# Nanobody variants against a polysaccharide pyruvyl transferase family protein

A protein surface that mixes greasy and charged side chains poses a double problem: a binder has to cover the nonpolar parts without stripping water from charges that it cannot pair. The site studied here, on a polysaccharide pyruvyl transferase family protein from Alteromonadaceae, was such a surface. Its helices and loops presented methionine, proline and aromatic rings alongside lysine, arginine and aspartate.

Target sequence: MFYKWAEKQKYAKEKSLIFWWQSKKDPRPNIGDFVAYDLVNRIIAMKGKMITDKLSHDNKLVSVGSVLHFANTGDTIWGTGLNKKMDDKVNRFKQLDVRAVRGPLTREYLMNRGIDVPAVYGDPAILLPYFYPKSLMQKGEAREYIVINHMNDDMSHYEGHEDALVTPMQYPGSFIESIVNSKRVISSSLHGVIIAEAYGIPAVFLDSNSGESMFKYEDYYQGTGRKDIPKVSSVEEGLKIDIPRPPDFTPIARKLYQAFPFDLWGV

The starting binder, a 116-residue nanobody: QLQLVESGGGLVQAGGSMRLSCAASGTLSIFSIGWHRQAPGKQRELVAKIQDGSTYYDDSVKGRFTISRDNTKNTVYLQMNSLKVEDTAVYYCAAVVMDNIIEYYWGQGTQVTVSS

This is the structural model for those sequences.
């Protein structure tokens, strides 16, 4: 009994090593949070490791998403960012093992709390093209646009555009396929913007008044060396503006990948 | 393993044309392949690449240079037209493979000199 209980606690810790946020409202995962699990699995598999392999310590890895507030002292950080809609007092960590953060605004916040942070930036979702090449996706007719909602949106924002809607509550393959078969993306979801840009698809942030902070968009754009954020308040406005093409993310993606904490798996 | 071998460089007068070739050999699946250049005293910069079926060009060469790939010969070409003295550099073929995205595979480089 006791030995089986102790084994169950060990497995529970190992199964929780990789943090990703899971919605209680929809059985399908939010793409911007699930990518943390999916990408880490794919990256360590390149070195012959599995999520369940024995680790050098018990702390968790916090990576994709605006989920820094779930970190505890001693956790490893790779590419996550601050979620400014959360009260600063909920942040429990005193020390972190930071390998990369989403952008310089998150770095500034952590350094003001006395935590050392390298100048290594990027949301890890920019690595998706290396694991989900668009050349391997089913090619469909190129759509003039798609609209990606936020899971908390008032859906009245999308009236008249229902045929263009792509939910962020899905797994990577189909979500990416919708993006790469489109000419532009209008998204109220941060990872709708990030993933589109990672594949070279022009994307604009739709401010849907969902209560989400602009901080995470500013942090992401500055993490890629950009200060100006294309922003619209309606799908119609997003169809009319000239959306800048994203820069080549290859240098940022390489620095981010090189900062991946393989040592957690003894590599 | 992946090997990249450039050819086609040399001396050319401004306004002229030149074609560089990069023969790729090995068993690795190429995610992106293209050309970088490094002028004396400057950092190496991207010129053009083919990444996952899409082409990318630096603004300074857009409309003058054309990158293409012959998959049957596993060879990438850079057609350089309307050459300027500012295009003088060592041109390197470079590739990223799907199996190891942190590793750059570089050719030896080929000198392109544009005289006025």
């Amino acid at each position: 009994m006791f030995y089986k209980w102790a084994e169950k606690q060990k497995y529970a810790k190992e199964k929780s090593l990789i943090f990703w946020w899971q919605s209680k409202k929809d059985p399908r995962p939010n793409i911007g949070d699930f990518v943390a699990y999916d990408l880490v699995n794919r990256i360590i598999a390149m070195k012959g490791k599995m999520i369940t392999d024995k680790l050098s310590h018990d702390n968790k890895l916090v990576s994709v998403g605006s989920v820094l507030h779930f970190a505890n002292t001693g956790d490893t950080i790779w590419g996550t960012g601050l979620n400014k809609k959360m009260d600063d007092k909920v942040n429990r960590f005193k020390q972190l093992d930071v390998r990369a953060v989403r952008g310089p605004l998150t770095r500034e916040y952590l350094m003001n709390r006395g935590i050392d942070v390298p100048a290594v930036y990027g949301d890890p979702a920019i690595l998706l093209p290396y694991f989900y090449p668009k050349s391997l996706m089913q090619k469909g007719e190129a759509r003039e646009y798609i609209v990606i909602n936020h899971m908390n949106d008032d859906m009245s924002h999308y009236e008249g555009h229902e045929d263009a809607l792509v939910t962020p509550m899905q797994y990577p393959g189909s979500f990416i396929e919708s993006i790469v078969n489109s000419k532009r993306v209008i998204s109220s979801s941060l990872h709708g913007v990030i993933i589109a840009e990672a594949y070279g698809i022009p994307a604009v942030f739709l401010d849907s008044n969902s209560g989400e902070s602009m901080f995470k968009y500013e942090d992401y754009y500055q993490g890629t060396g950009r200060k100006d954020i294309p922003k619209v308040s309606s799908v119609e406005e997003g169809l009319k503006i000239d959306i800048p093409r994203p820069p080549d993310f290859t240098p940022i993606a390489r620095k981010l990948y090189q900062a991946f904490p393989f040592d957690l798996w003894g590599v | 393993q992946l090997q990249l071998v450039e050819s086609g460089g040399g001396l050319v007068q401004a306004g002229g044309s030149m074609r560089l070739s990069c023969a790729a050999s090995g068993t690795l699946s190429i995610f992106s392949i293209g050309w970088h250049r490094q002028a004396p005293g400057k950092q190496r910069e991207l010129v053009a690449k083919i990444q996952d079926g899409s082409t990318y060009y630096d603004d300074s060469v857009k409309g003058r240079f054309t990158i293409s790939r012959d998959n049957t010969k596993n060879t990438v070409y850079l057609q350089m037209n309307s050459l300027k003295v500012e295009d003088t550099a060592v041109y390197y073929c470079a590739a990223v493979v799907m199996d190891n995205i942190i590793e750059y595979y570089w050719g030896q480089g080929t000198q392109v000199t544009v005289s006025s």

All structures and binding changes were computed rather than measured, and reflect how a structure prediction model rated each variant's interface. Each variant was made from, and compared with, the best design up to that point, called the reference. Residues are numbered sequentially along each chain, not by an antibody scheme.

Variant 1. Applied to the starting design, D52A was predicted to disfavor binding. In the binder's CDR2 loop, Asp52 had rested against target Pro133, Lys134 and Ser135, hydrogen bonding to the backbone of the last two and to the serine side chain. Alanine's methyl group cannot make such bonds, which probably explains why the variant could not be placed reliably on the target. The starting design remained the reference.

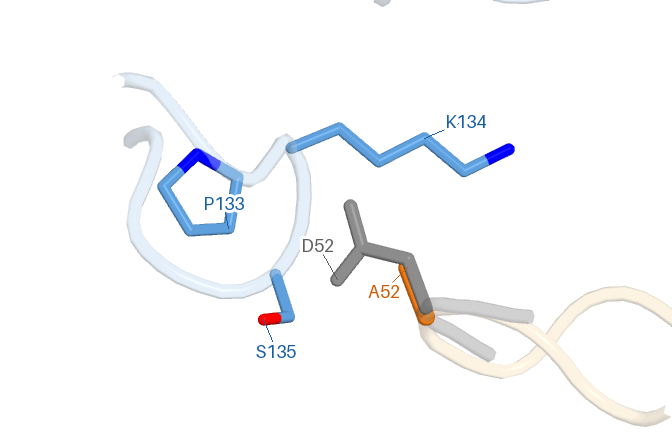
D52A laid onto the earlier design's pose near target Pro133, Lys134 and Ser135, with the old side chain gray, the new one orange and target residues blue. In every panel, a dashed line is a polar contact in that particular model; the text follows the consensus of the predictions, so the two can differ.

Variant 2. Predicted affinity following K49N/V96W/M98I turned out lower. Binder Lys49, in CDR2, had formed a salt bridge with target Asp248 and a hydrogen bond to Thr250. In CDR3, Met98 had touched target Pro133, while Val96 had no steady partner. No dependable binding geometry emerged for the variant. The lost charge, the bulky tryptophan or the branched isoleucine could each have been responsible, and none was kept.

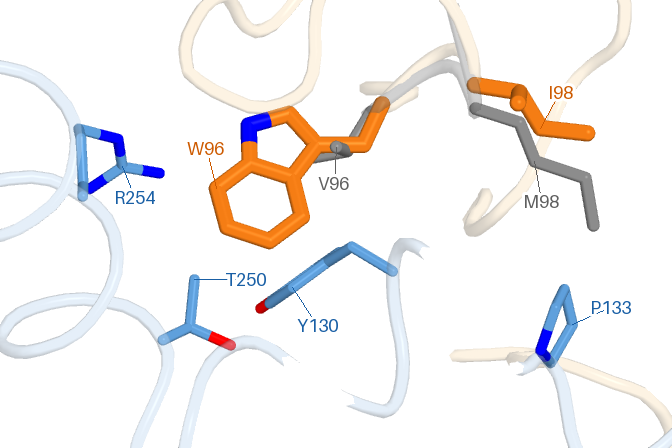
V96W and M98I with target Tyr130, Pro133, Thr250 and Arg254.

Variant 3. With M98L/Y104W, the nanobody bound the target better in the model. Both mutations lay in CDR3. Leu98 leaned on target Tyr130, whereas methionine had met Pro133, and Trp104 spread over target Tyr130, Ala253, Arg254 and Tyr257, whereas tyrosine had reached only Arg254. The whole binder also shifted: its Val96 met target Tyr130, its Ile101 left the two target tyrosines for Lys47, its Ile102 left target Gln258, and its Lys62 approached the like charge of target Arg245. Broader nonpolar coverage may have outweighed the costs, though neither mutation could be credited alone. This variant became the reference.

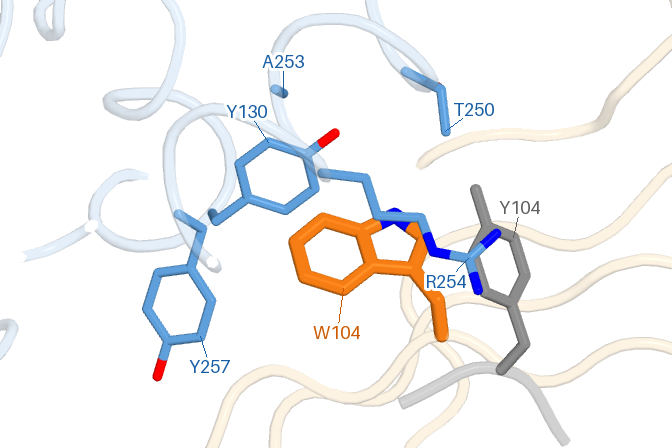
Y104W with target Tyr130, Thr250, Ala253, Arg254 and Tyr257.

Variant 4. The N100D variant was expected to bind far more weakly than the reference. Asn100, in the binder's CDR3, had only grazed target Met46, yet with aspartate there the model found no convincing placement. The swap added a negative charge with little change of shape, and so faint a contact did not explain so large a loss. The mutation was set aside.

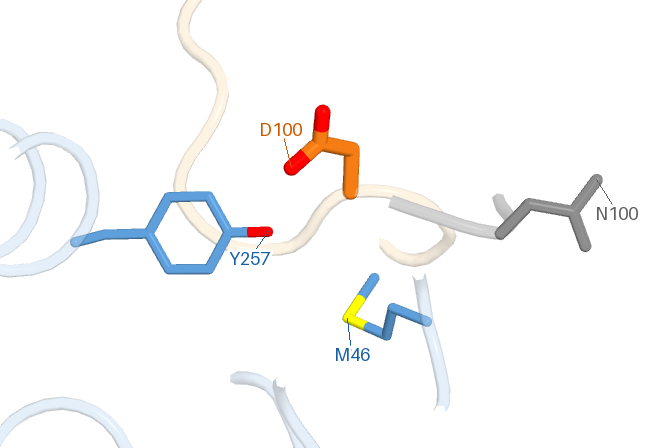
N100D laid onto the earlier design's pose near target Met46 and Tyr257.

Variant 5. Applied to the reference, I101N favored binding in the prediction. Binder Ile101 had simply lain against target Lys47, whereas Asn101 hydrogen bonded to both Lys47 and Tyr257. An amide can donate and accept hydrogen bonds, so it plausibly suited these polar neighbors better than a hydrocarbon did. I101N was carried forward with M98L/Y104W.

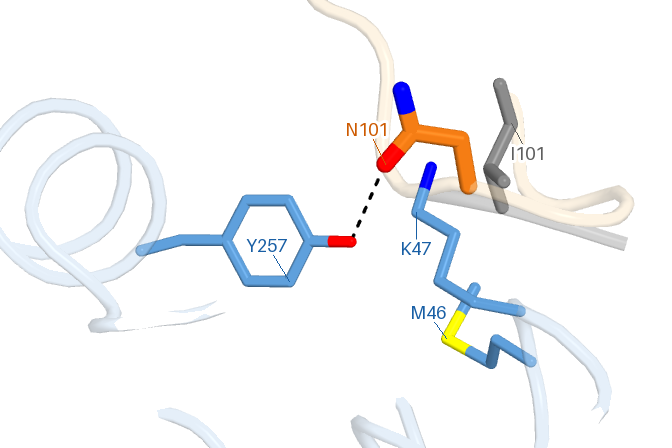
I101N with target Met46, Lys47 and Tyr257.

Variant 6. Computed affinity after F31N came out lower. The ring of Phe31, in the binder's CDR1, had covered target Tyr130 and Pro133, but asparagine barely reached Tyr130. Binder Asp52 also lost its packing against target Lys134, and binder Ser54 its hydrogen bond to that lysine. New packing between binder Asn101 and target Tyr257 evidently did not compensate, and Phe31 stayed.

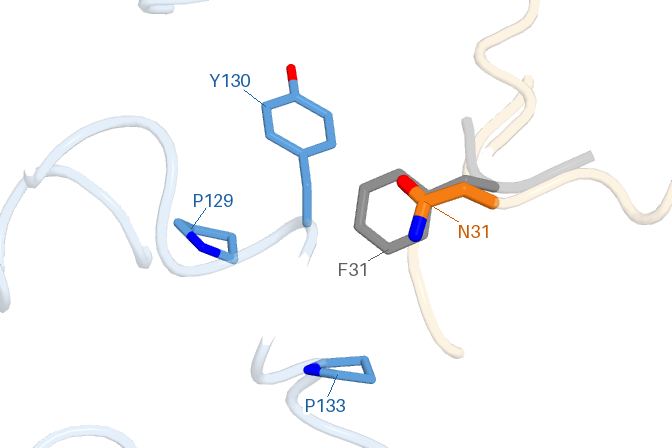
F31N with target Pro129, Tyr130 and Pro133.

Variant 7. As for F31L/D52G, the modelled binder held the target far less well. It had no trustworthy position from which to read new contacts. Leucine replaced the ring that had lain on target Tyr130 and Pro133, and glycine removed the carboxylate bonded to target Lys134 and Ser135. The result agreed with the earlier losses at both positions, although the two effects could not be separated. The reference was unchanged.

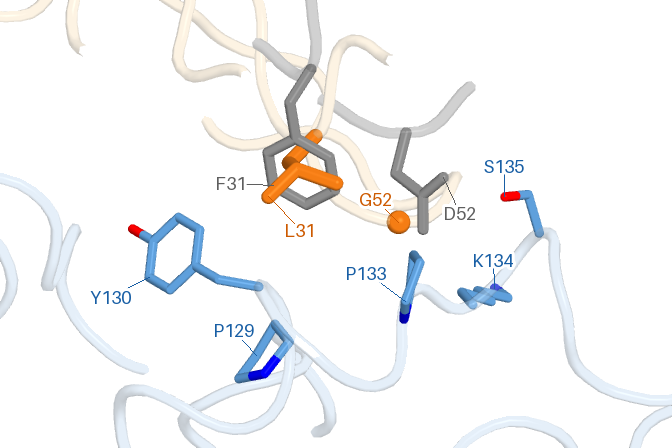
D52G and F31L with target Pro129, Tyr130, Pro133, Lys134 and Ser135.

Variant 8. The N101Y variant was predicted to show much weaker binding than the reference. Binder Tyr101 kept a hydrogen bond to target Lys47 and packed against Lys47, Tyr257 and Phe262, but lost asparagine's hydrogen bond to Tyr257. A compact polar group may fit here better than a bulky one, though the contacts hardly accounted for the size of the drop. Touching more of the target did not make a better design, and Asn101 was retained.

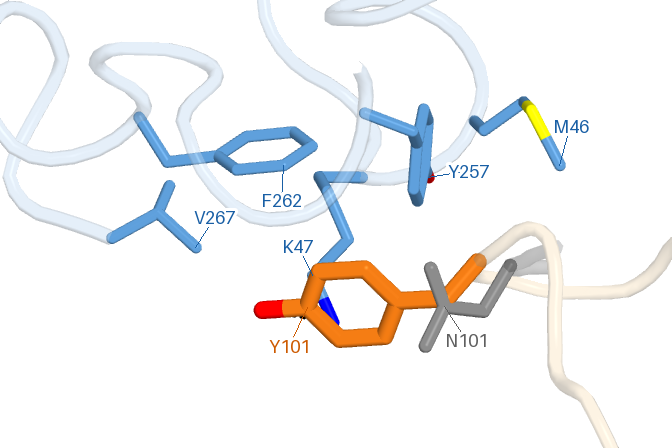
N101Y with target Met46, Lys47, Tyr257, Phe262 and Val267.

Variant 9. Introduced together, D52L/I102F strongly disfavored predicted binding. In CDR3, binder Ile102 had nestled among target Met46, Tyr130, Phe131 and Tyr257, with its backbone hydrogen bonded to Tyr257. Phenylalanine may have been too large for that space, while leucine at binder position 52 offered roughly aspartate's shape without its hydrogen bonding. The model could not settle on a complex, and both mutations were dropped.

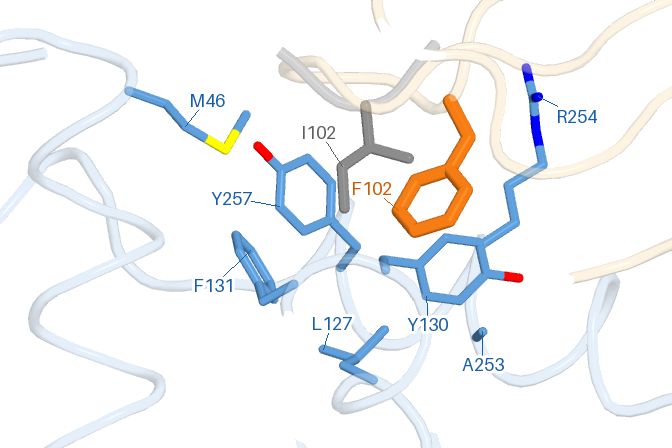
I102F with target Met46, Leu127, Tyr130, Phe131, Ala253, Arg254 and Tyr257.

Variant 10. Modelled affinity following D52P/W104M turned out far lower. Proline removed the side-chain bonds to target Lys134 and Ser135 and would also constrain the CDR2 backbone. Methionine replaced the broad ring that had rested on target Ala253, Arg254 and Tyr257 with a flexible chain. Either change might explain why the binder's placement became uncertain, and neither was carried forward.

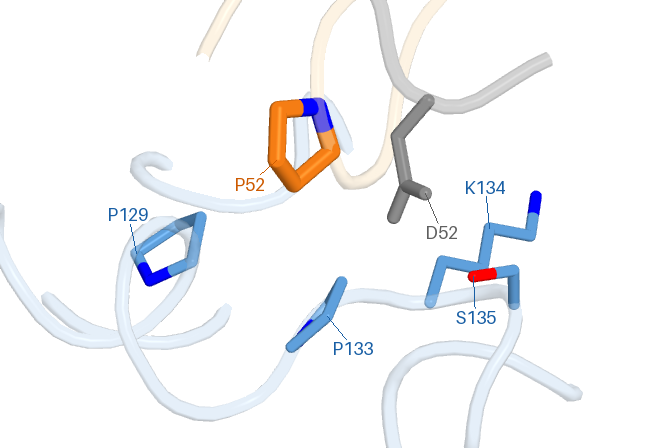
D52P with target Pro129, Pro133, Lys134 and Ser135.

Variant 11. With F31G, the nanobody bound far worse in the prediction. Glycine made no steady contact where binder Phe31 had covered target Tyr130 and Pro133. As with F31N, binder Asn101 gained packing on target Tyr257 while Asp52 and Ser54 of CDR2 lost contacts with target Lys134. This time Asp52 also lost its bond to the backbone of target Ser135. The pattern suggested that the ring helped to seat the neighboring loop, and Phe31 was kept.

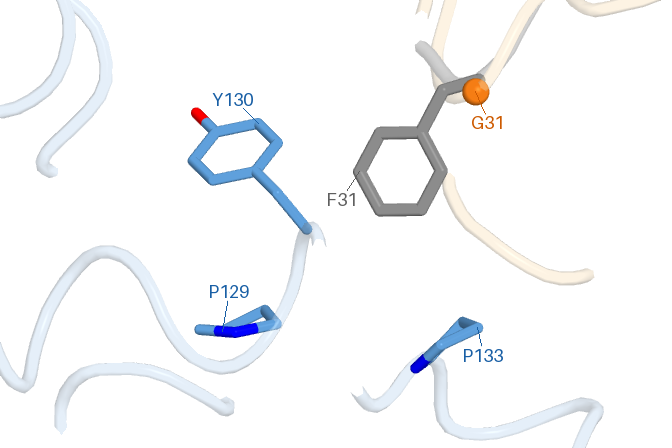
F31G with target Pro129, Tyr130 and Pro133.

Variant 12. The F31L/D99N/N101S variant was expected to bind much more weakly than the reference. Binder Leu31 held target Tyr130 but not Pro133, and binder Ser101 bonded to target Tyr257 but not Lys47. Position 99 in CDR3 only brushed target Met46 before and after. Elsewhere, binder Asp52 loosened from target Ser135 and binder Asp59 lost a salt bridge to target Arg245, although binder Leu98 gained contact with Met46. Several small losses may have added up, and the reference stood.

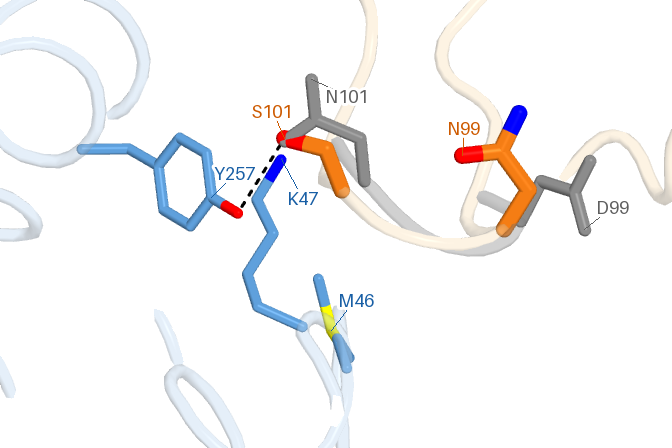
N101S and D99N with target Met46, Lys47 and Tyr257.

Variant 13. Applied to the reference, D52Q/N100W heavily disfavored binding in the model. No reliable complex was obtained. Glutamine can hydrogen bond, but it is longer than aspartate and uncharged, so it may have fitted poorly against target Lys134 and Ser135. Tryptophan added a large ring where binder Asn100 had only skimmed target Met46 and Lys47. The loss could not be assigned to either, and both were discarded.

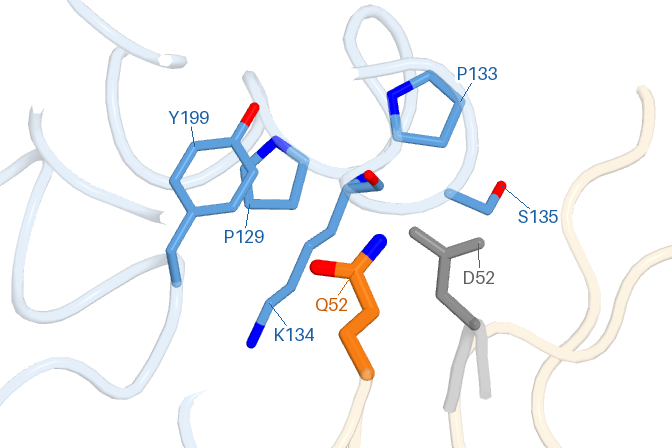
D52Q with target Pro129, Pro133, Lys134, Ser135 and Tyr199.

Variant 14. Predicted affinity following N100D, now made in the reference carrying I101N, turned out higher. Binder Asp100 formed a salt bridge with target Lys47, which asparagine had scarcely touched. Binder Phe31 gained target Pro129, binder Val96 moved from target Tyr130 to Thr250, and binder Leu98 took over target Met46 from Ile102, while binder Asn101 lost its bond to target Tyr257. The same mutation had fared very badly in variant 4, which differed only in having Ile101. Perhaps that isoleucine, lying against Lys47, had hindered the charge pairing. This variant became the reference.

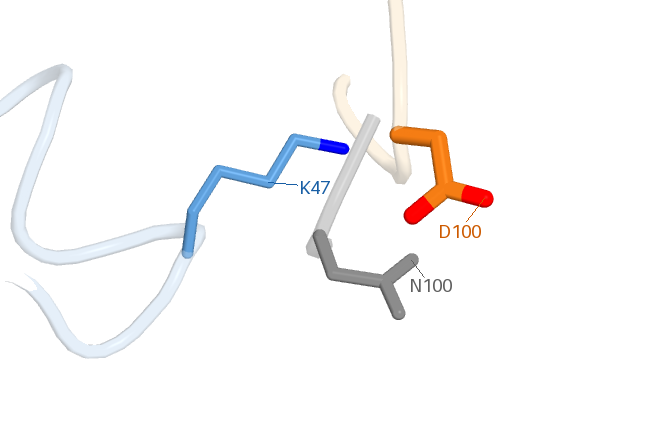
N100D beside target Lys47, with the old binder laid onto the new pose.

Variant 15. In the case of I102S, computed binding was far worse. Binder Ile102 had sat among target Tyr130, Ala253, Arg254 and Tyr257, with a backbone hydrogen bond to Arg254. With serine, the model could not position the binder with confidence. A small hydroxyl-bearing side chain probably left this largely nonpolar space unfilled, and Ile102 remained.

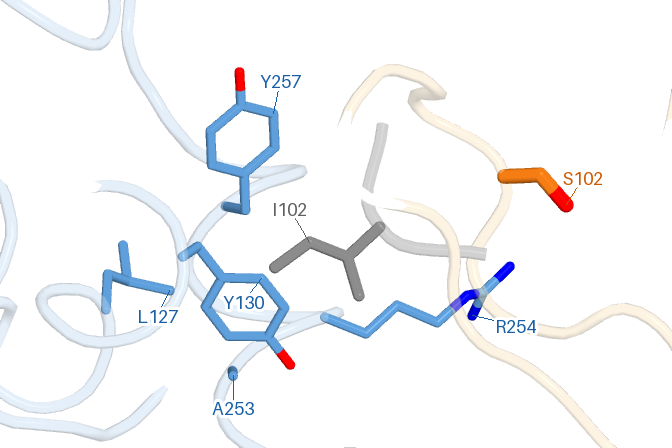
I102S laid onto the earlier design's pose among target Leu127, Tyr130, Ala253, Arg254 and Tyr257.

Variant 16. The Y56F/I102L variant was predicted to bind far more weakly than the reference. Both mutations were conservative: binder Tyr56, which had rested on target Arg245 from CDR2, lost only a hydroxyl, and residue 102 merely moved its branch point. Even so, no credible placement remained. The space beside target Tyr130 and Tyr257 may demand isoleucine's shape, but a role for the hydroxyl could not be excluded. Neither mutation was kept.

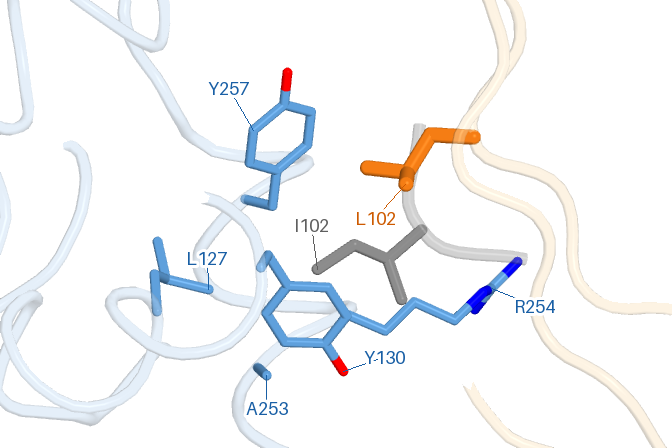
I102L laid onto the earlier design's pose among target Leu127, Tyr130, Ala253, Arg254 and Tyr257.

Variant 17. Applied to the reference, the CDR3 mutations L98F/E103D/W104Y favored predicted binding. Binder Phe98 met the same target residues as leucine had, namely Met46, Tyr130, Phe131 and Tyr257. Binder Asp103 preserved glutamate's salt bridge with target Arg254, and binder Tyr104 kept target Thr250 and Arg254 while giving up Pro251. A phenyl ring may have filled the aromatic cluster more fully, but the contacts did not single out a cause. All three mutations were carried forward.

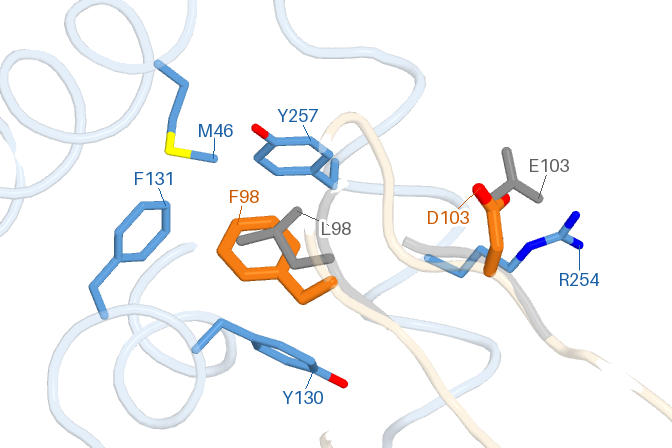
L98F and E103D with target Met46, Tyr130, Phe131, Arg254 and Tyr257.

Variant 17 was the best design overall, with a confidently modelled interface and far better predicted binding than the start. Its net changes were M98F/N100D/I101N/E103D, since position 104 had returned to tyrosine.

Final sequence: QLQLVESGGGLVQAGGSMRLSCAASGTLSIFSIGWHRQAPGKQRELVAKIQDGSTYYDDSVKGRFTISRDNTKNTVYLQMNSLKVEDTAVYYCAAVVFDDNIDYYWGQGTQVTVSS

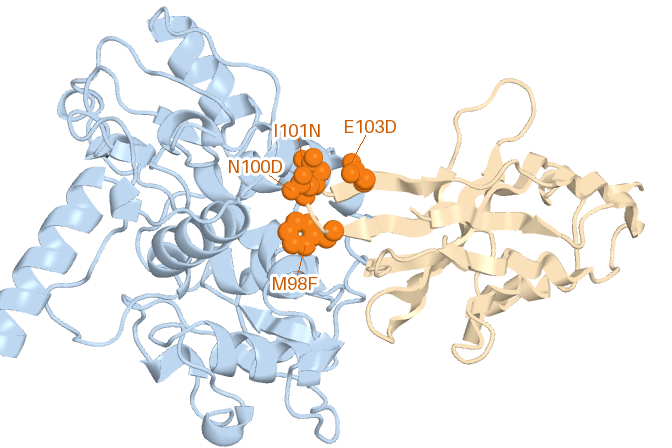
The whole final complex, with the target pale blue, the binder pale orange and the side chains that differ from the start as orange spheres.

Taken together, the predictions favored a binder that covered the target's nonpolar patch with well-fitting hydrophobic side chains. These were an aromatic ring at binder position 31 over target Pro129 and Tyr130, isoleucine at 102 against target Tyr130 and Tyr257, and, in the best combination, phenylalanine at 98 and tyrosine at 104. Around that core they favored aspartate at 52 for target Lys134 and Ser135, and aspartate at 100 for target Lys47, the latter with asparagine rather than isoleucine at 101. Binder Lys49 and an acid at 103 paired with target Asp248 and Arg254, respectively, although neither was tested alone.

The predictions argued against small or polar residues at binder position 31, serine at 102 and a bulky ring at 101. Every variant that replaced Asp52 or Ile102 fared worse, so those residues are best preserved while others are varied.